Designing a nanobody against a MaoC family dehydratase domain

Let's begin with an arginine. It sits on a helix of our target, right beside a tryptophan, and carries a positive charge in a site rich in hydrocarbon side chains. The target is the MaoC family dehydratase N-terminal domain-containing protein of Calidifontibacillus erzurumensis, and the binder is a nanobody of 112 residues.

Here is the target: MHYSSFIGKKTETVSIIIPRNIVREYAETVGLSLDIYTDVEKAREAGYPDLVLPATYPVLFWRYVKIPWLDLNLPLIHGKQSFSYNEPLVANQTYDCFIQLTDVSEKEKGNFLLQFLTHRLVITKNGDEAATATSVLILKNEKK

And here is the starting design: EVQLVESGGGLVQAGGSLRLSCVASGIGFGLFLFAWYRQPPGNERDWVATILFELTYYADSVKGRFTVSRDNAKNTLYLQMNSLEPEDTATYYCWDGFDIIWGQGTLVTVSS

In silico complex, binder last:
Amino acid sequence: MHYSSFIGKKTETVSIIIPRNIVREYAETVGLSLDIYTDVEKAREAGYPDLVLPATYPVLFWRYVKIPWLDLNLPLIHGKQSFSYNEPLVANQTYDCFIQLTDVSEKEKGNFLLQFLTHRLVITKNGDEAATATSVLILKNEKK
Amino acid sequence: EVQLVESGGGLVQAGGSLRLSCVASGIGFGLFLFAWYRQPPGNERDWVATILFELTYYADSVKGRFTVSRDNAKNTLYLQMNSLEPEDTATYYCWDGFDIIWGQGTLVTVSS
């Protein structure tokens, strides 16, 4: 696939709500025990309307978004991952999300062509950017 | 739609080893969180191990004995279980961080 022709393309925007029980379960599975991830009353005492999503959670928003230029069944290698927050994400709140392909680069290594695909996942609330997750995905293909 | 299918369970003597597999369809493995859970007979489901990117996490009861890994080319999550104890007897399930819909799982029975 010639991914460079899709640089700048954005997916359709989807609306997402993460249920409280999923946030709690995720926190357990990554070893987080802080009250804002697990105890609604403590989260509310800290000023949030519900449980706070752990900082790494936004990468899972990829599951909600259809990406016309990328087959997620490919054997993708996850390279660099970064997150940027303007505000914490909270359970049972409605967020809008889209993904944009922002860069494509290639590197030849022996008999292989490596393609580096940089995607930016953007999460908004009420039209304002709440958070982003930037992922570099790598495809390794044998050259002819 | 993502589907996860567990396999590799069986009867094993204490001190033995098994490797469980979870095959995913509908998504690639490289981006996402995947976890193993187990439900001992007559008990609640317990978290076992997680892989997220290059990071792995383990419940205290299995650290040093179990290893989670994945093969992105086969869309398969693995749980290597060594030094098995009768307390490891359970049905094992995998989870993809998205929905809490449990399949059949794969039964592991550890005899003394």

The structures and outcomes you will meet are all computer predictions, and none has been checked by experiment. Residues are numbered straight along each chain, with no antibody scheme.

That arginine is the target's R63, and at the start it forms a salt bridge with the binder's D96. The site also takes in a helix bearing E25, T29 and V30, a loop from L72 to L76, and strand residues such as H78 and Q81. The nanobody meets these with its binding loops, CDR1 to CDR3, and part of its framework. Each round makes one swap in the best design so far, which I call the reference.

1. We start in CDR1 with G to R at position 28, where the glycine's backbone hydrogen bonds to the backbone of the target's L72. The design ranks higher and becomes the reference. The arginine rests against L72 without that bond, and the pose shifts, taking the binder's I27 from the target's R63 over to N73 and L74. The gain may come from this new seating along the target's loop.

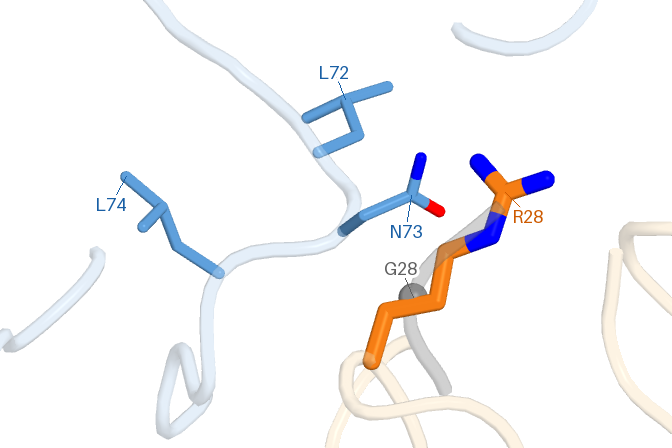
G to R at position 28, with the old residue in gray, the new one in orange and the target's L72, N73 and L74 in blue. In every panel, a dashed line is a polar contact in that particular model; only those that persist from model to model count as bonds in the text.

2. Next comes A to S at position 35, at the end of CDR1, where the alanine just grazes the target's T29. Predicted affinity falls sharply. The serine makes fuller contact with T29, but the pose moves, and the binder's I27 leaves the target's N73 and L74. Perhaps there is little room here for a hydroxyl, and fitting it in displaces the binder.

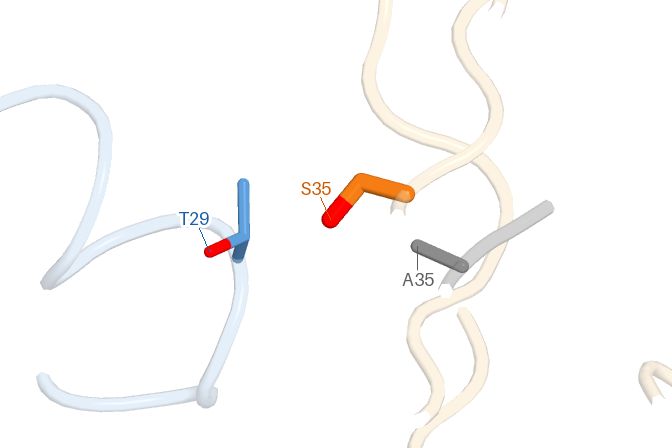
A to S at position 35, beside the target's T29.

3. Over in CDR3 we have F to Y at position 98. The phenylalanine lies against the target's W62 and R63, and its backbone hydrogen bonds to R63. The result is a predicted loss. Tyrosine keeps those contacts, while the binder's I27 lets go of the target's loop and its L31 reaches the target's L137. Partly burying a hydroxyl could carry a cost, though the local contacts offer no clear explanation.

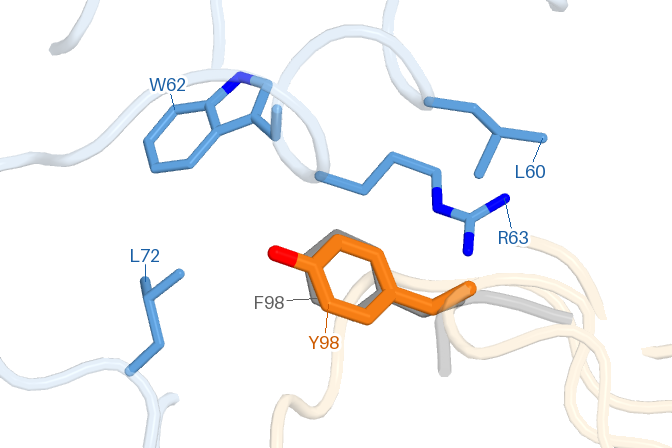
F to Y at position 98, with the target's L60, W62, R63 and L72.

4. Now take R to Y at position 28, replacing the arginine that leans on the target's L72. This variant ranks lower than the reference. In a shifted pose, the tyrosine touches the target's W62, I67, L70 and L72 and hydrogen bonds to the backbone of L70. Meanwhile the binder's I27 and L31 lose their hold on the target's N73, L74 and L76. It seems a residue can collect contacts at its neighbors' expense.

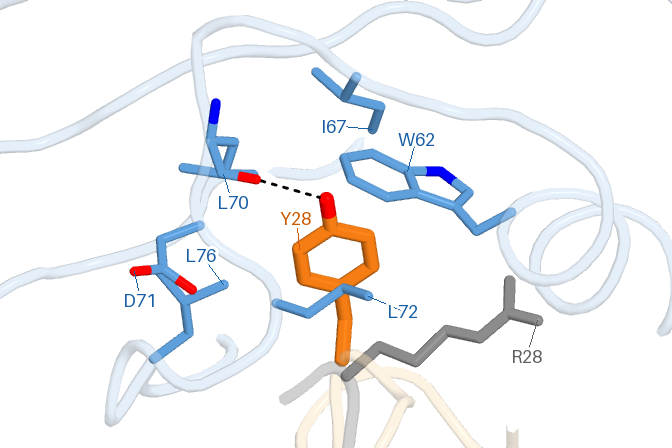
R to Y at position 28, with the old binder laid onto the new pose, near the target's W62, I67, L70 and L72.

5. This round tries R to Q at position 28, trading the charged side chain on the target's L72 for a shorter, neutral one. Predicted binding is greatly reduced. Glutamine meets the target's L72 and L76, but the pose shifts, with the binder's I27 and L31 leaving that loop and its F32 gaining the target's L60 and R63. Being polar is apparently not enough to stand in for arginine.

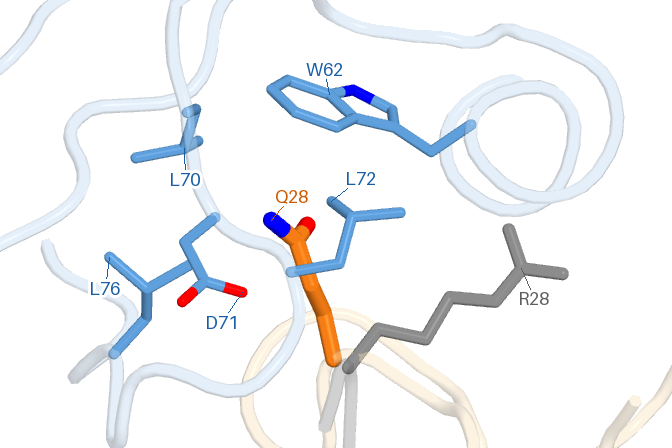
R to Q at position 28, with the old binder laid onto the new pose, near the target's W62, L72 and L76.

6. What about R to A at position 28, which trims the side chain touching the target's L72 down to a methyl group? This is expected to be a much weaker binder. Alanine touches L72 and makes the backbone hydrogen bond that glycine had, while the neighboring contacts rearrange much as they do with glutamine. That bond does not appear to make up for the altered pose.

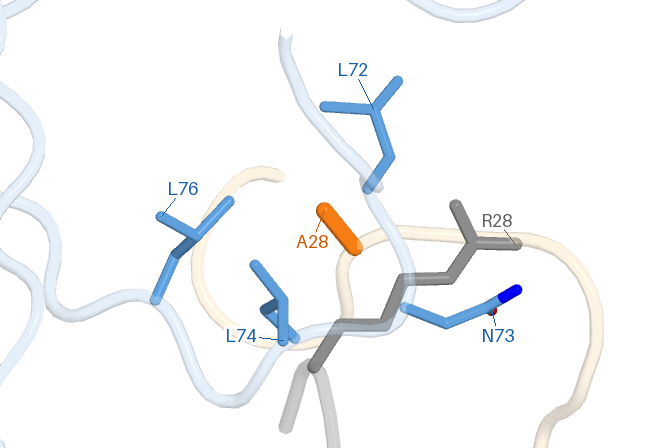
A close view of R to A at position 28, with the target's L72, N73, L74 and L76.

7. Consider R to K at position 28, which keeps a long, positive side chain where arginine meets the target's L72. We get a large predicted loss. No reliable arrangement of the complex emerges, so there are no new contacts to read. I infer that charge alone is insufficient, and that arginine's broad, flat guanidinium tip may matter.

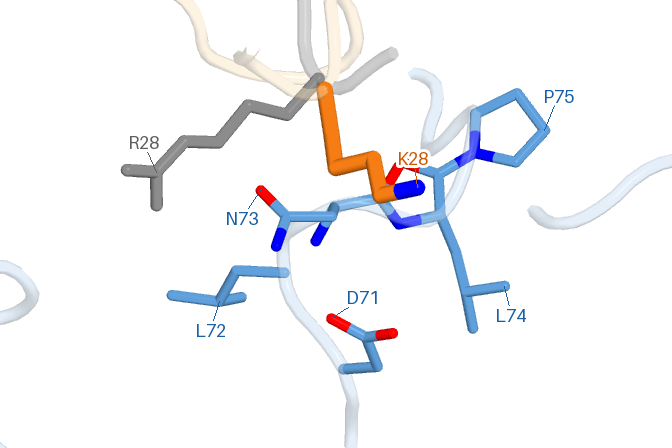
R to K at position 28, with the variant laid onto the earlier design's pose, beside the target's D71 to P75.

8. We return to CDR3 for F to Q at position 98, putting an amide in place of the ring that sits against the target's W62 and R63. The design ranks far lower, and its position on the target becomes uncertain. Together with the milder loss for tyrosine, this suggests that the spot favors an aromatic ring, preferably one with no polar group.

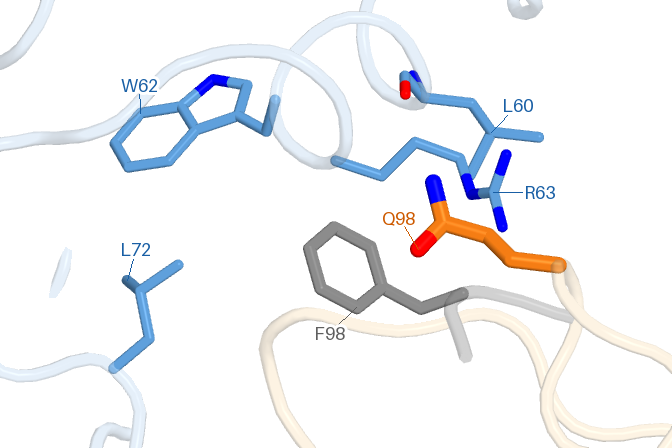
F to Q at position 98, with the variant laid onto the earlier design's pose, near the target's W62 and R63.

9. In CDR2, the swap is F to L at position 53. This phenylalanine nestles among the target's V59, H78, Q81 and F83. Predicted affinity falls a long way. Leucine retains H78 and Q81 but misses V59 and F83, and CDR1 also loses contacts with the target's loop. Leucine is hydrophobic too, but probably lacks the reach and flat face needed to span this patch.

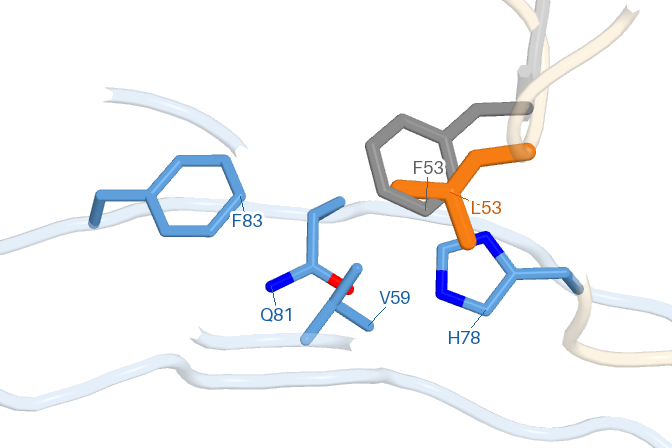
F to L at position 53, among the target's V59, H78, Q81 and F83.

10. Next door is L to V at position 52, where the leucine contacts the target's T56. The predicted loss is large. Valine only brushes the target's V30, and the binder's F53 takes up the contact with T56. A shorter side chain that branches close to the backbone likely leaves this space poorly filled.

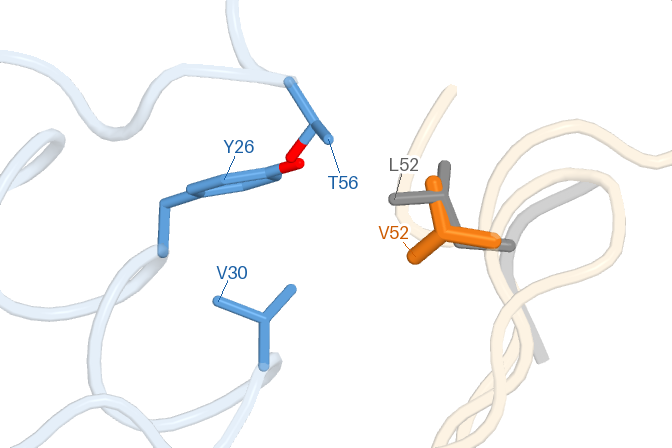
L to V at position 52, with the target's Y26, V30 and T56.

11. Here is R to W at position 28, a broad double ring in place of the arginine on the target's L72. Predicted binding is reduced. Tryptophan touches the target's L72 and L76, and in the shifted pose the binder's Y37 hydrogen bonds to the target's E25, but the binder's I27 and L31 come off the loop. Both aromatics lose less here than glutamine, alanine or lysine, which fits the idea that a flat group partly imitates arginine's tip.

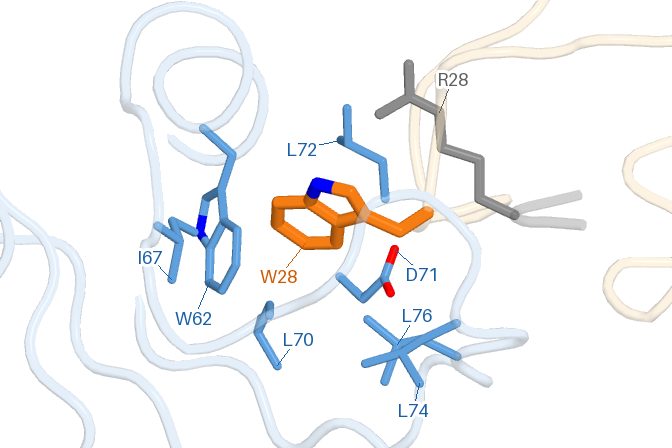
R to W at position 28, with the target's W62, L72, L74 and L76.

12. Now comes D to N at position 99 in CDR3, where the aspartate has only a glancing contact with the target's R63. Predicted affinity rises sharply, and this design, with R28 and N99, becomes the reference. The asparagine has no consistent partner on the target, and CDR1 even gives up contacts with the target's L72 and L74, so the contacts do not explain the gain. Removing the negative charge might favor a useful CDR3 shape, or lower the cost of shedding water near the interface.

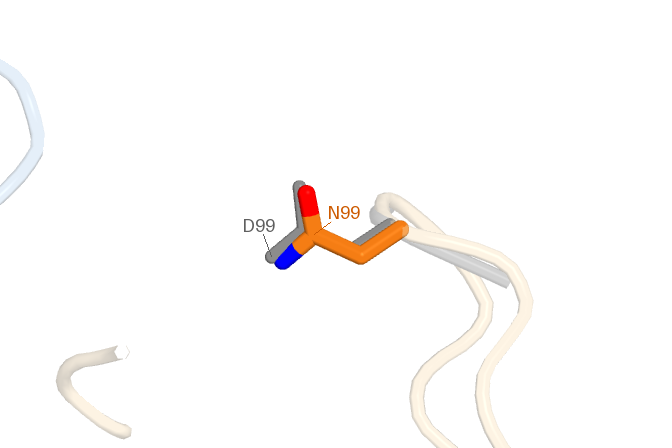
D to N at position 99, with no target residue close enough to be drawn.

13. Back in CDR2, we try T to L at position 50. The threonine sits against the target's T29 and hydrogen bonds to its backbone. The variant ranks far below the reference, with no dependable pose to inspect. Leucine removes the hydroxyl and adds bulk, and either change could spoil a close fit against the helix.

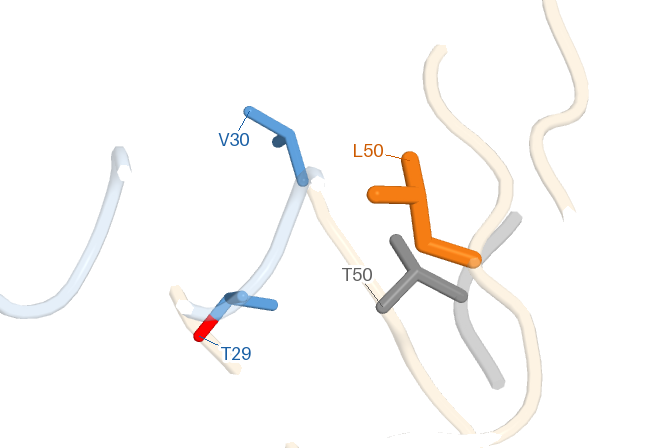
T to L at position 50, beside the target's T29 and V30.

14. The next swap is F to N at position 53, whose ring now touches the target's T56 as well as V59, H78, Q81 and F83. A much weaker binder is expected. Asparagine holds on to H78 alone. Since a smaller side chain loses here whether it is polar or hydrophobic, the ring's size and shape are probably what count.

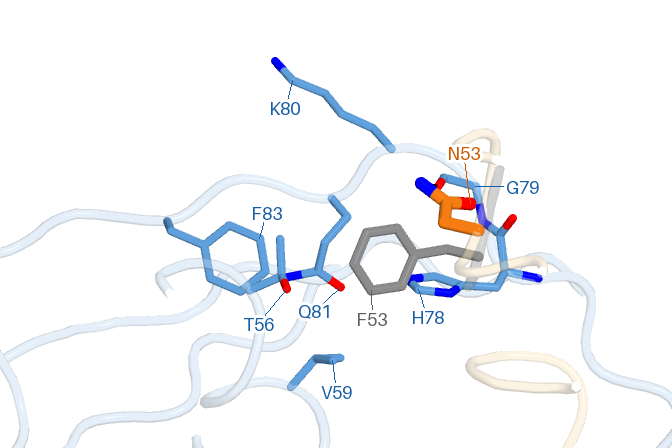
F to N at position 53, with the target's T56, V59, H78, Q81 and F83.

15. Further along CDR2 is Y to R at position 57, where the tyrosine covers the target's V30. Predicted binding is severely reduced, and the binder cannot be placed with confidence. A plausible reading is that valine's nonpolar surface suits a ring and offers nothing to satisfy a charge.

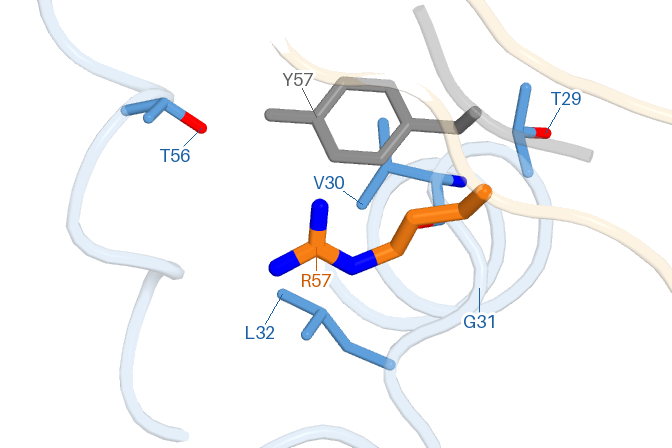
Y to R at position 57, near the target's T29, V30, G31 and L32.

16. We turn to I to R at position 100 in CDR3, where the isoleucine makes only faint contact with the target's R63. This brings a predicted gain, and the design becomes the reference. The new arginine forms a salt bridge with the target's E25 and lies against R63, while the binder's L31 loses contact with the target's H78. The two arginines put like charges close together, but the attraction to E25 presumably outweighs their repulsion.

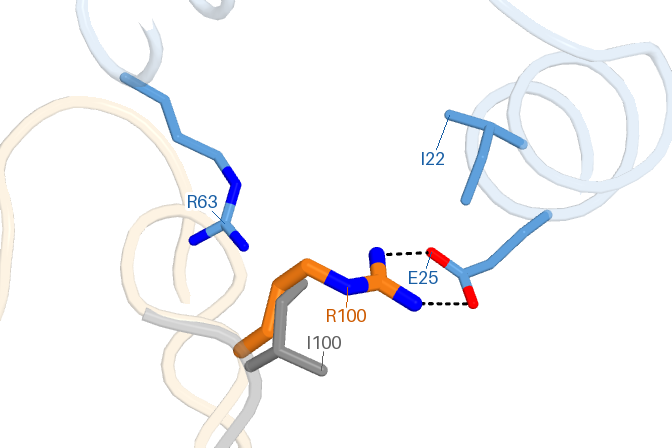
I to R at position 100, with the target's I22, E25 and R63.

The best design overall carries three swaps: G to R at position 28, D to N at position 99 and I to R at position 100. It ranks far higher than the starting design, and its interface is predicted with confidence.

Its sequence is: EVQLVESGGGLVQAGGSLRLSCVASGIRFGLFLFAWYRQPPGNERDWVATILFELTYYADSVKGRFTVSRDNAKNTLYLQMNSLEPEDTATYYCWDGFNRIWGQGTLVTVSS

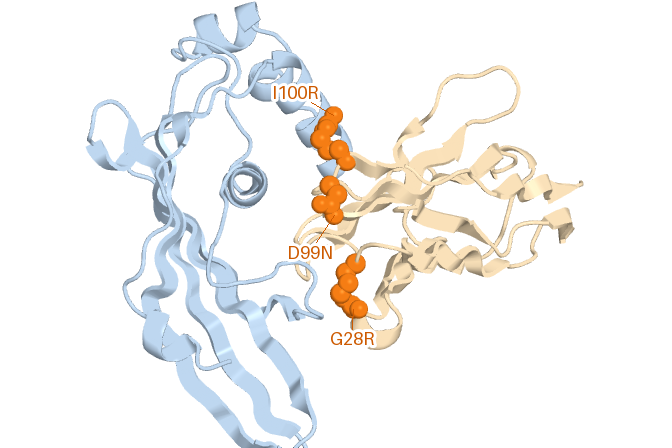
The whole final complex, with the target in pale blue, the binder in pale orange and the side chains that differ from the start as orange spheres.

So what does this target want from a binder? The predictions favor aromatic rings on its hydrophobic patches: phenylalanine at binder position 53 to reach the target's V59, H78, Q81 and F83, phenylalanine at 98 against the target's W62 and R63, and tyrosine at 57 over its V30. Leucine at binder position 52 fills in beside the target's T56. Around the target's T29 they favor small residues, alanine at binder position 35 and a hydrogen-bonding threonine at 50. The binder's L31, F32, L33, Y37, W47 and W95 also line the modelled interface, though no round tests them.

They also favor arginine at binder position 28, which ends up along the target's N73, L74 and P75, and arginine at 100, within reach of the target's E25. At binder position 99 they prefer neutral asparagine to aspartate, even without a steady contact.

As for what to avoid, the predictions argue against shrinking the hydrophobic side chains at binder positions 52 and 53, adding polarity at 35 or 98, and trading the threonine at 50 for hydrocarbon bulk. Nor do they reward positive charge wherever it goes: lysine at 28 and arginine at 57 both bring large predicted losses, so a charged side chain seems to need a suitable shape and suitable neighbors as well.